User: The surface this binder covers takes in a helix, a loop near the N terminus and some nearby strand and loop residues. It belongs to an ADF-H domain-containing protein from flowering plants, and the binder is a 64-residue helical miniprotein.

Target: MAMAFKMATEGMRVKQECLSSFMEMKWKKASRYVVFKIDEKSREVMVDKVGRPGDGYEGLAASLPLDDCRYAVFDFDFVTVDNCQKSKIFFITWSPTASRIRSKMLYATSKQGLRRLLEGIHYEVQATDAAEMGFDVIKERAK

Starting binder: MKEKEFEKLINQQTDVFKNFDKEEIEEAIDVLIEILREYGDYDDDFLKDFKERLRKYFNKFVKR

Computed backbone of the complex, before any changes:
């Protein structure tokens, strides 16, 4: 019974740097994005890359491998139709078509362990190629 | 395991399989079981039963 509902996330740890990098992005605006990866050897979710100041959506897209999965968070700034500045935080599951089945499955089953630690996510997106992460898609979701 | 317990599990994991096409489904099921064995605390009898139920579930709902 109780054993039947455990998933891979029970054996996968999330490194503290994931939360701290997210909080610096969210509260201090230290970056526009953070990319996370799974390291199977250590069984951990860890930070892969933190965006530099001025590094926006294009930097995020360039940091994502074409043949492996990642998670990412992105702070999308925009101006509403009534001229209000807004910030919406996206959680992105990057699962490109060329990634291995094991990678796709591992990221899918481990997602909740990371996601539940990240408060204040406004939108979740799953992307299989760069077009699904295009500016228009993110802008439409933010409205 | 009981059918109701399986339904709970598959409902919780429906999104896990949506990124796999028909040709990938059987391999994806095998890979899921391997991941659960490696990272989870599941006994072999549970994993064997879960694998068989997953195969039946996807044959039933994506039958050609």

How does the binder sit there?

Expert: Its first two helices and adjoining loops lie against the target's helix, from Ile101 to Thr109, and reach across to the target's N-terminal loop, Glu40 and Arg43. All structures and outcomes here are computed predictions, with no measured affinity behind them. Each variant is compared with its parent, the best design up to that point.

User: How does the F20Y variant stack up against the parent on binding?

Expert: It is predicted to fall behind. The binder's Phe20, in the loop after helix 1, rests on the target's Ile101, Lys104 and Met105. Tyrosine only grazes Ile101 and Lys104, and the binder's Glu24 also loses Ile101. The added hydroxyl probably fits poorly against this largely nonpolar patch.

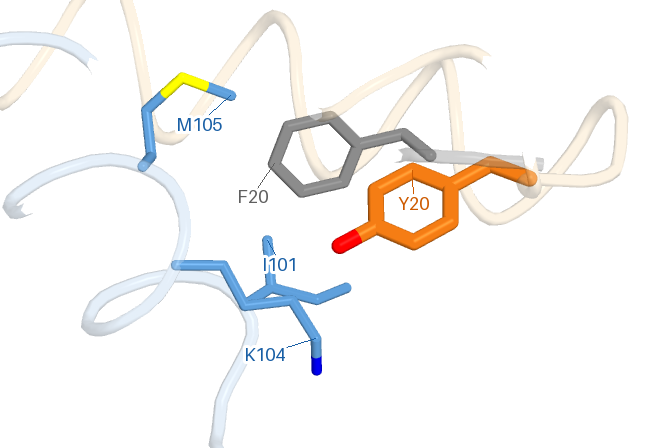
F20Y, with the old side chain in gray, the new one in orange, and the target's Ile101, Lys104 and Met105 in blue. Each close-up shows one of several predicted models, with close polar atoms joined by dashes; a bond that most other predictions lack is treated as absent in the text.

User: Does E38V weaken or strengthen the binder's grip?

Expert: It weakens the modelled grip. Glu38, on binder helix 2, forms a salt bridge with the target's Arg102 and a backbone hydrogen bond to Arg43, though it sits near the like-charged Glu40. Valine hardly reaches Arg43, and packing shuffles elsewhere. Losing those polar links seems to cost more than removing the repulsion gains.

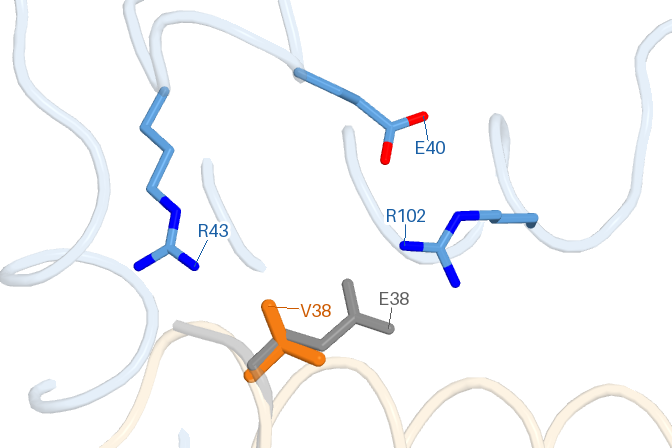
E38V beside the target's Glu40, Arg43 and Arg102.

User: What does I35T do to the strength of the complex?

Expert: It is predicted to weaken it greatly. Ile35, on binder helix 2, nestles against the target's Met105 and Leu106. With threonine there is no reliable docking arrangement to inspect. Threonine is branched like isoleucine but smaller and polar, so it probably cannot supply the same hydrophobic packing.

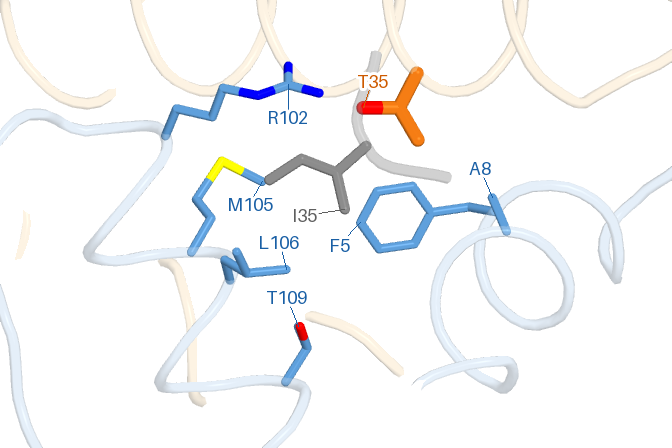
I35T with the target's Arg102, Met105, Leu106 and Thr109 among the surrounding residues.

User: Characterise the binding outcome of I35A.

Expert: Predicted binding is severely impaired, and again the binder's placement is uncertain. Alanine brings no polar group, so polarity alone cannot explain both results. The target's Met105 and Leu106 appear to need a partner with isoleucine's nonpolar bulk.

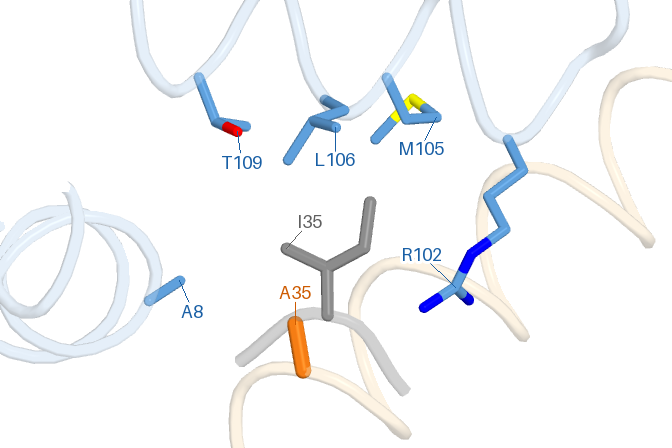
I35A near the target's Ala8, Arg102, Met105, Leu106 and Thr109.

User: Where does F20W stand against the parent?

Expert: Far behind in predicted binding. Tryptophan still lies on the target's Ile101, Lys104 and Met105, just as phenylalanine does, so the contacts don't explain the drop. Taken with tyrosine, it suggests that this spot has little tolerance for anything larger than a plain phenyl ring.

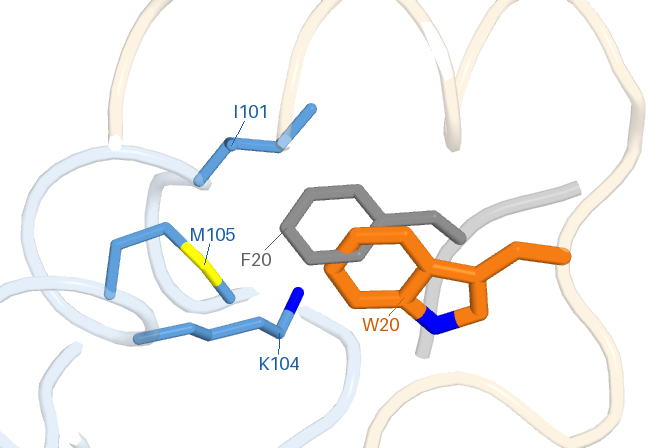
F20W at the target's Ile101, Lys104 and Met105, with the old binder laid onto the new pose.

User: Is the grip tighter or looser with Y39R?

Expert: Looser, by prediction. Tyr39, on binder helix 2, packs against the target's Ala8, Met12, Arg43 and Leu106, and hydrogen-bonds to Glu40 and, backbone to backbone, Gly11. Arginine keeps only packing with Gly11 and Arg43 and a backbone hydrogen bond to Arg43. A flexible, charged chain is probably a poor substitute for a ring that combines broad packing with a polar tip.

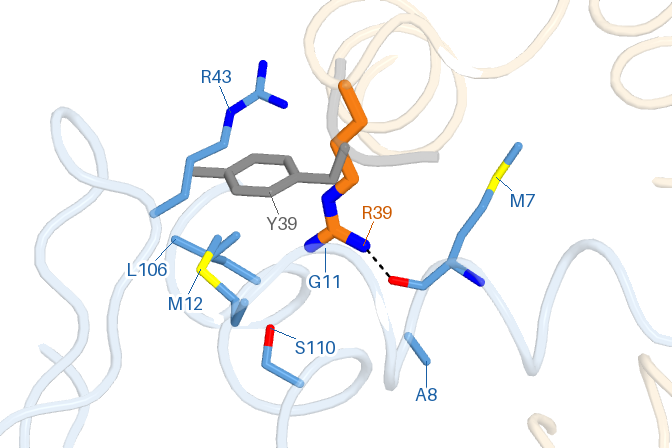
Y39R among target residues including Ala8, Gly11, Met12, Arg43 and Leu106.

User: How does N59L affect the strength of the complex?

Expert: Nothing notable changes in the prediction. Position 59 is on binder helix 3, where neither asparagine nor leucine makes lasting contact with the target. The parent keeps Asn59.

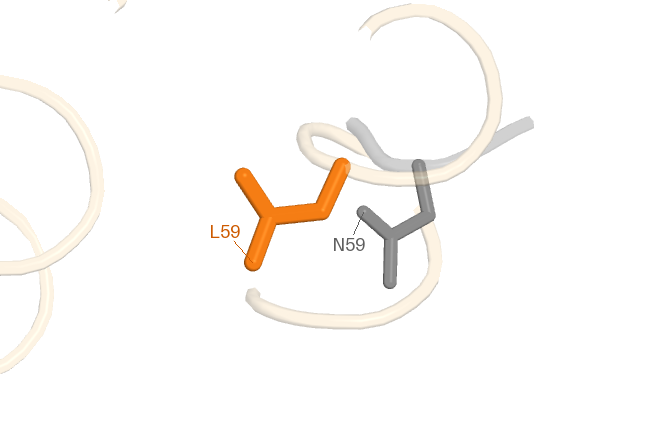
N59L, with no target residue close enough to draw.

User: What is the binding outcome of Q13T?

Expert: Predicted binding improves. Gln13, on binder helix 1, only brushes the target's Met7, whereas threonine packs against Met105. The binder also shifts: its Leu9 gains the target's Ala8, Val16 gains Lys104 and Ile35 gains Arg102, while Val16 leaves Ala108, Phe20 leaves Met105 and Glu24 leaves Ile101. A compact side chain may let the helix settle more favorably. This variant becomes the parent.

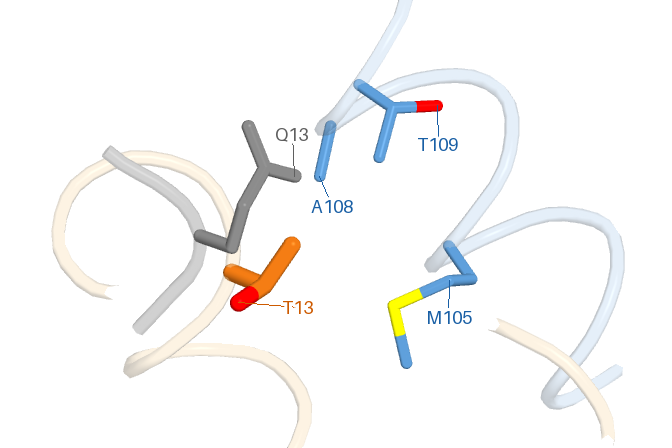
Q13T by the target's Met105, Ala108 and Thr109, with the old binder laid onto the new pose.

User: How does L32I compare with the parent?

Expert: Its predicted binding is far worse. Both residues, on binder helix 2, touch the target's Met105. Around them, however, the binder's Thr13 loses Met105, Leu9 loses Ala8, and Val31 trades Ile101 for Met105, while Tyr39 adds packing on Gly11. Branching closer to the backbone may disturb how the helices fit together, even though size and hydrophobicity are preserved.

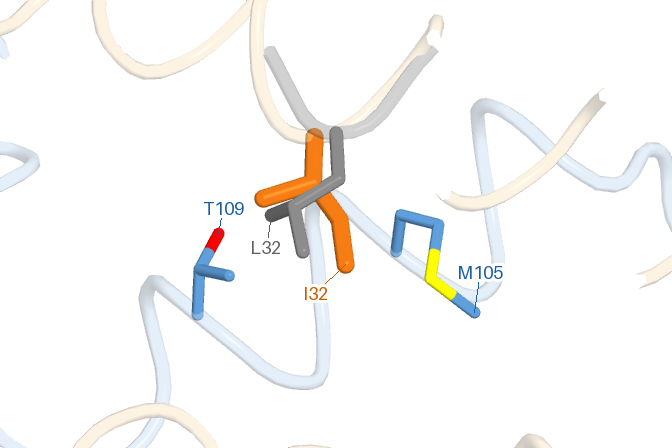
L32I next to the target's Met105 and Thr109.

User: Does M1S loosen or tighten the grip?

Expert: It tightens the computed grip. Neither methionine nor serine at the binder's N terminus stays in touch with the target, so the contacts offer no explanation. M1S joins Q13T in the parent.

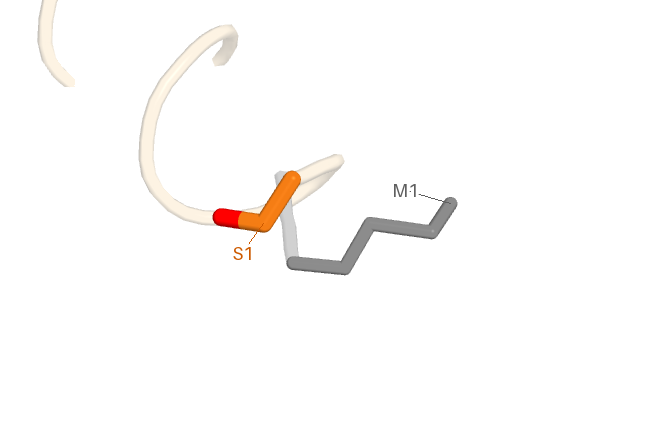
M1S, with no target residue near enough to show.

User: What does D41T do to the complex?

Expert: It is predicted to strengthen it. Asp41, in the binder loop after helix 2, packs on the target's Lys6 and makes a backbone hydrogen bond to it, but lies close to the negatively charged Glu10. Threonine hydrogen-bonds to Lys6 and packs against Glu10. Removing the repulsion while keeping a polar link is the likely benefit, and D41T is carried forward.

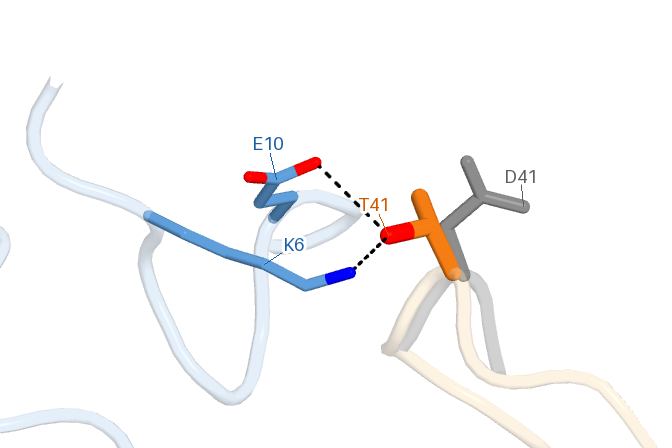
D41T with the target's Lys6 and Glu10.

User: Characterise binding with Q12R.

Expert: It is impaired in the model. Gln12, on binder helix 1, skims the target's Ala8 and Ala108, and arginine adds only a glancing touch on Met7. Meanwhile, the binder's Lys8 loses its hydrogen bond to the backbone of the target's Lys6, and Tyr39 loses those to Glu10 and Glu40. The long, charged chain finds no acidic partner and may unsettle this network.

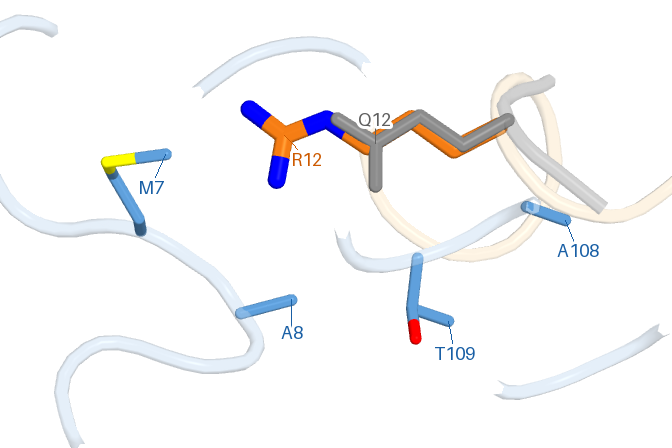
Q12R near the target's Met7, Ala8, Ala108 and Thr109.

User: How does the E34Q variant stack up?

Expert: Roughly level with the parent in predicted binding. Glu34, on binder helix 2, has a salt bridge with the target's Arg102, which glutamine scarcely contacts. That bridge seems dispensable, perhaps because the binder's Glu38 also pairs with Arg102. The parent stays as it is.

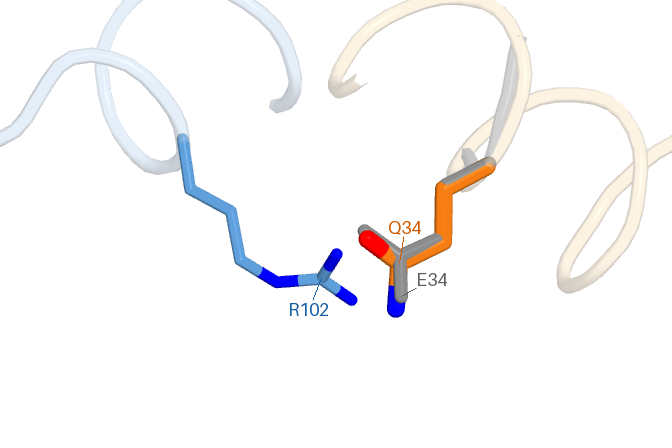
E34Q beside the target's Arg102.

User: Does T13I weaken or strengthen the grip?

Expert: The predicted grip weakens. The binder's Thr13 sits against the target's Met105, but isoleucine makes only faint contact with Met105, Ala108 and Thr109, and the binder's Val31 loses Ile101. Both glutamine and isoleucine fare worse than threonine, which suggests that a compact fit matters more here than hydrophobicity.

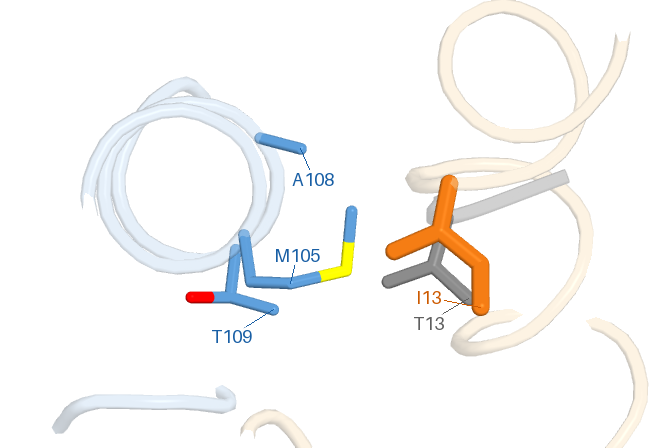
T13I by the target's Met105, Ala108 and Thr109.

User: What effect does E27H have on the strength of the complex?

Expert: No notable effect is predicted. Glutamate and histidine both lean on the target's Ile101 from binder helix 2, so that contact apparently needs no negative charge. The salt bridge from the binder's Glu34 to Arg102 disappears, again with no evident cost. Glu27 is retained.

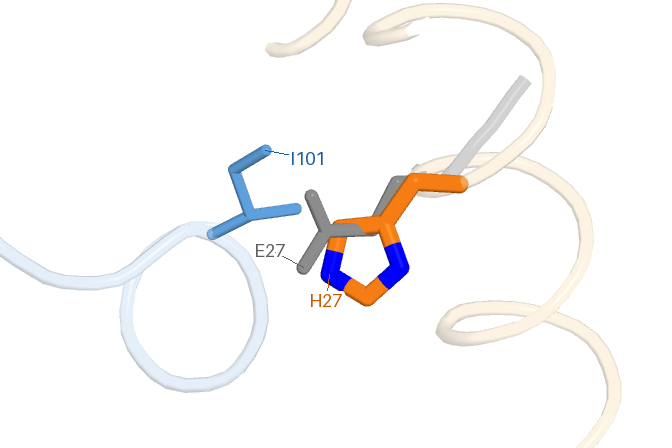
E27H against the target's Ile101.

User: How does binding turn out with Y39S?

Expert: It is predicted to be impaired. In this parent, the binder's Tyr39 packs on the target's Thr9, Met12, Arg43 and Leu106, pairs its backbone with Glu10 and Gly11, and hydrogen-bonds to Glu40. Serine merely rests on Glu10, and the binder's Lys8 and Leu9 lose their hold on the target's N-terminal loop. As with arginine, the missing ring is the likely cause, and a hydroxyl alone does not make up for it.

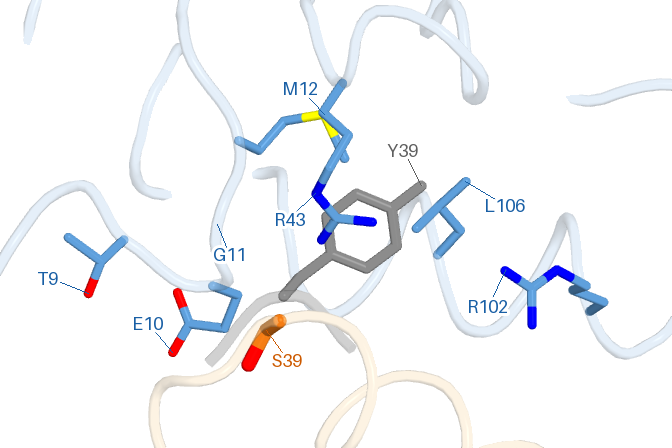
Y39S among target residues including Thr9, Glu10, Gly11, Met12, Arg43 and Leu106.

User: Where does V16I stand relative to the parent?

Expert: Behind it in predicted binding. Val16, on binder helix 1, packs against the target's Lys104 and Met105. Isoleucine meets Phe5, Met105 and Ala108 as the binder shifts. New contacts appear, including a hydrogen bond from the binder's Asn19 to Gln126, but its Thr13 leaves Met105, and its Lys8 and Leu9 lose the target's Lys6 and Ala8. The extra carbon may push the helix into a less favorable position.

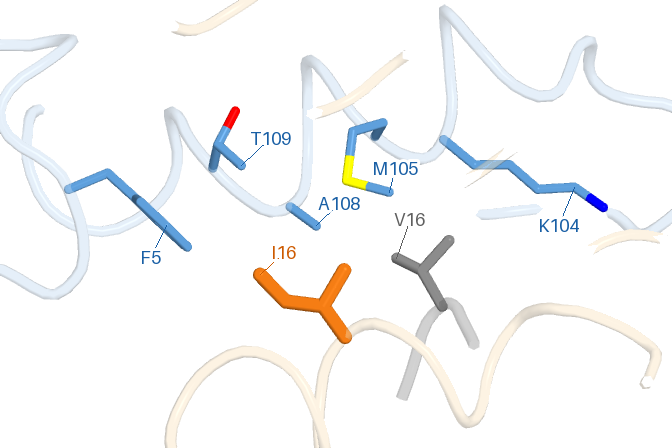
V16I near the target's Phe5, Lys104, Met105, Ala108 and Thr109.

User: Which design comes out best overall?

Expert: The one carrying M1S+Q13T+D41T. Its predicted binding is far better than the starting design's, and its interface is modelled with confidence.

Final binder: SKEKEFEKLINQTTDVFKNFDKEEIEEAIDVLIEILREYGTYDDDFLKDFKERLRKYFNKFVKR

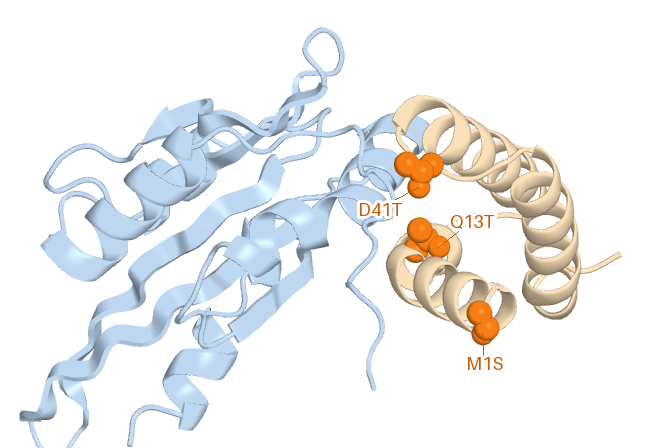
The whole final complex, with the target in pale blue, the binder in pale orange and the side chains that differ from the start as orange spheres.

User: What does this target want from a binder?

Expert: The predictions favor closely fitted, mostly nonpolar packing around the target's Ile101, Met105 and Leu106. On the binder, that means isoleucine at 35, leucine at 32, phenylalanine at 20, valine at 16 and a compact threonine at 13, with Phe17 and Val31 also lining the patch, though untested.

Toward the target's N-terminal loop and Arg43, they favor tyrosine at 39 for packing and hydrogen bonds, glutamate at 38 to pair with the target's Arg102, and a neutral hydrogen-bonding residue such as threonine at 41, next to the target's Glu10. Serine at binder position 1 is preferred for reasons that remain unclear, while positions 27, 34 and 59 tolerate the substitutions tried.

The changes they disfavor are shrinking the binder's Ile35, moving the branch of Leu32, enlarging Thr13, Val16 or Phe20, giving up Glu38's polar links or Tyr39's ring, and placing arginine at 12.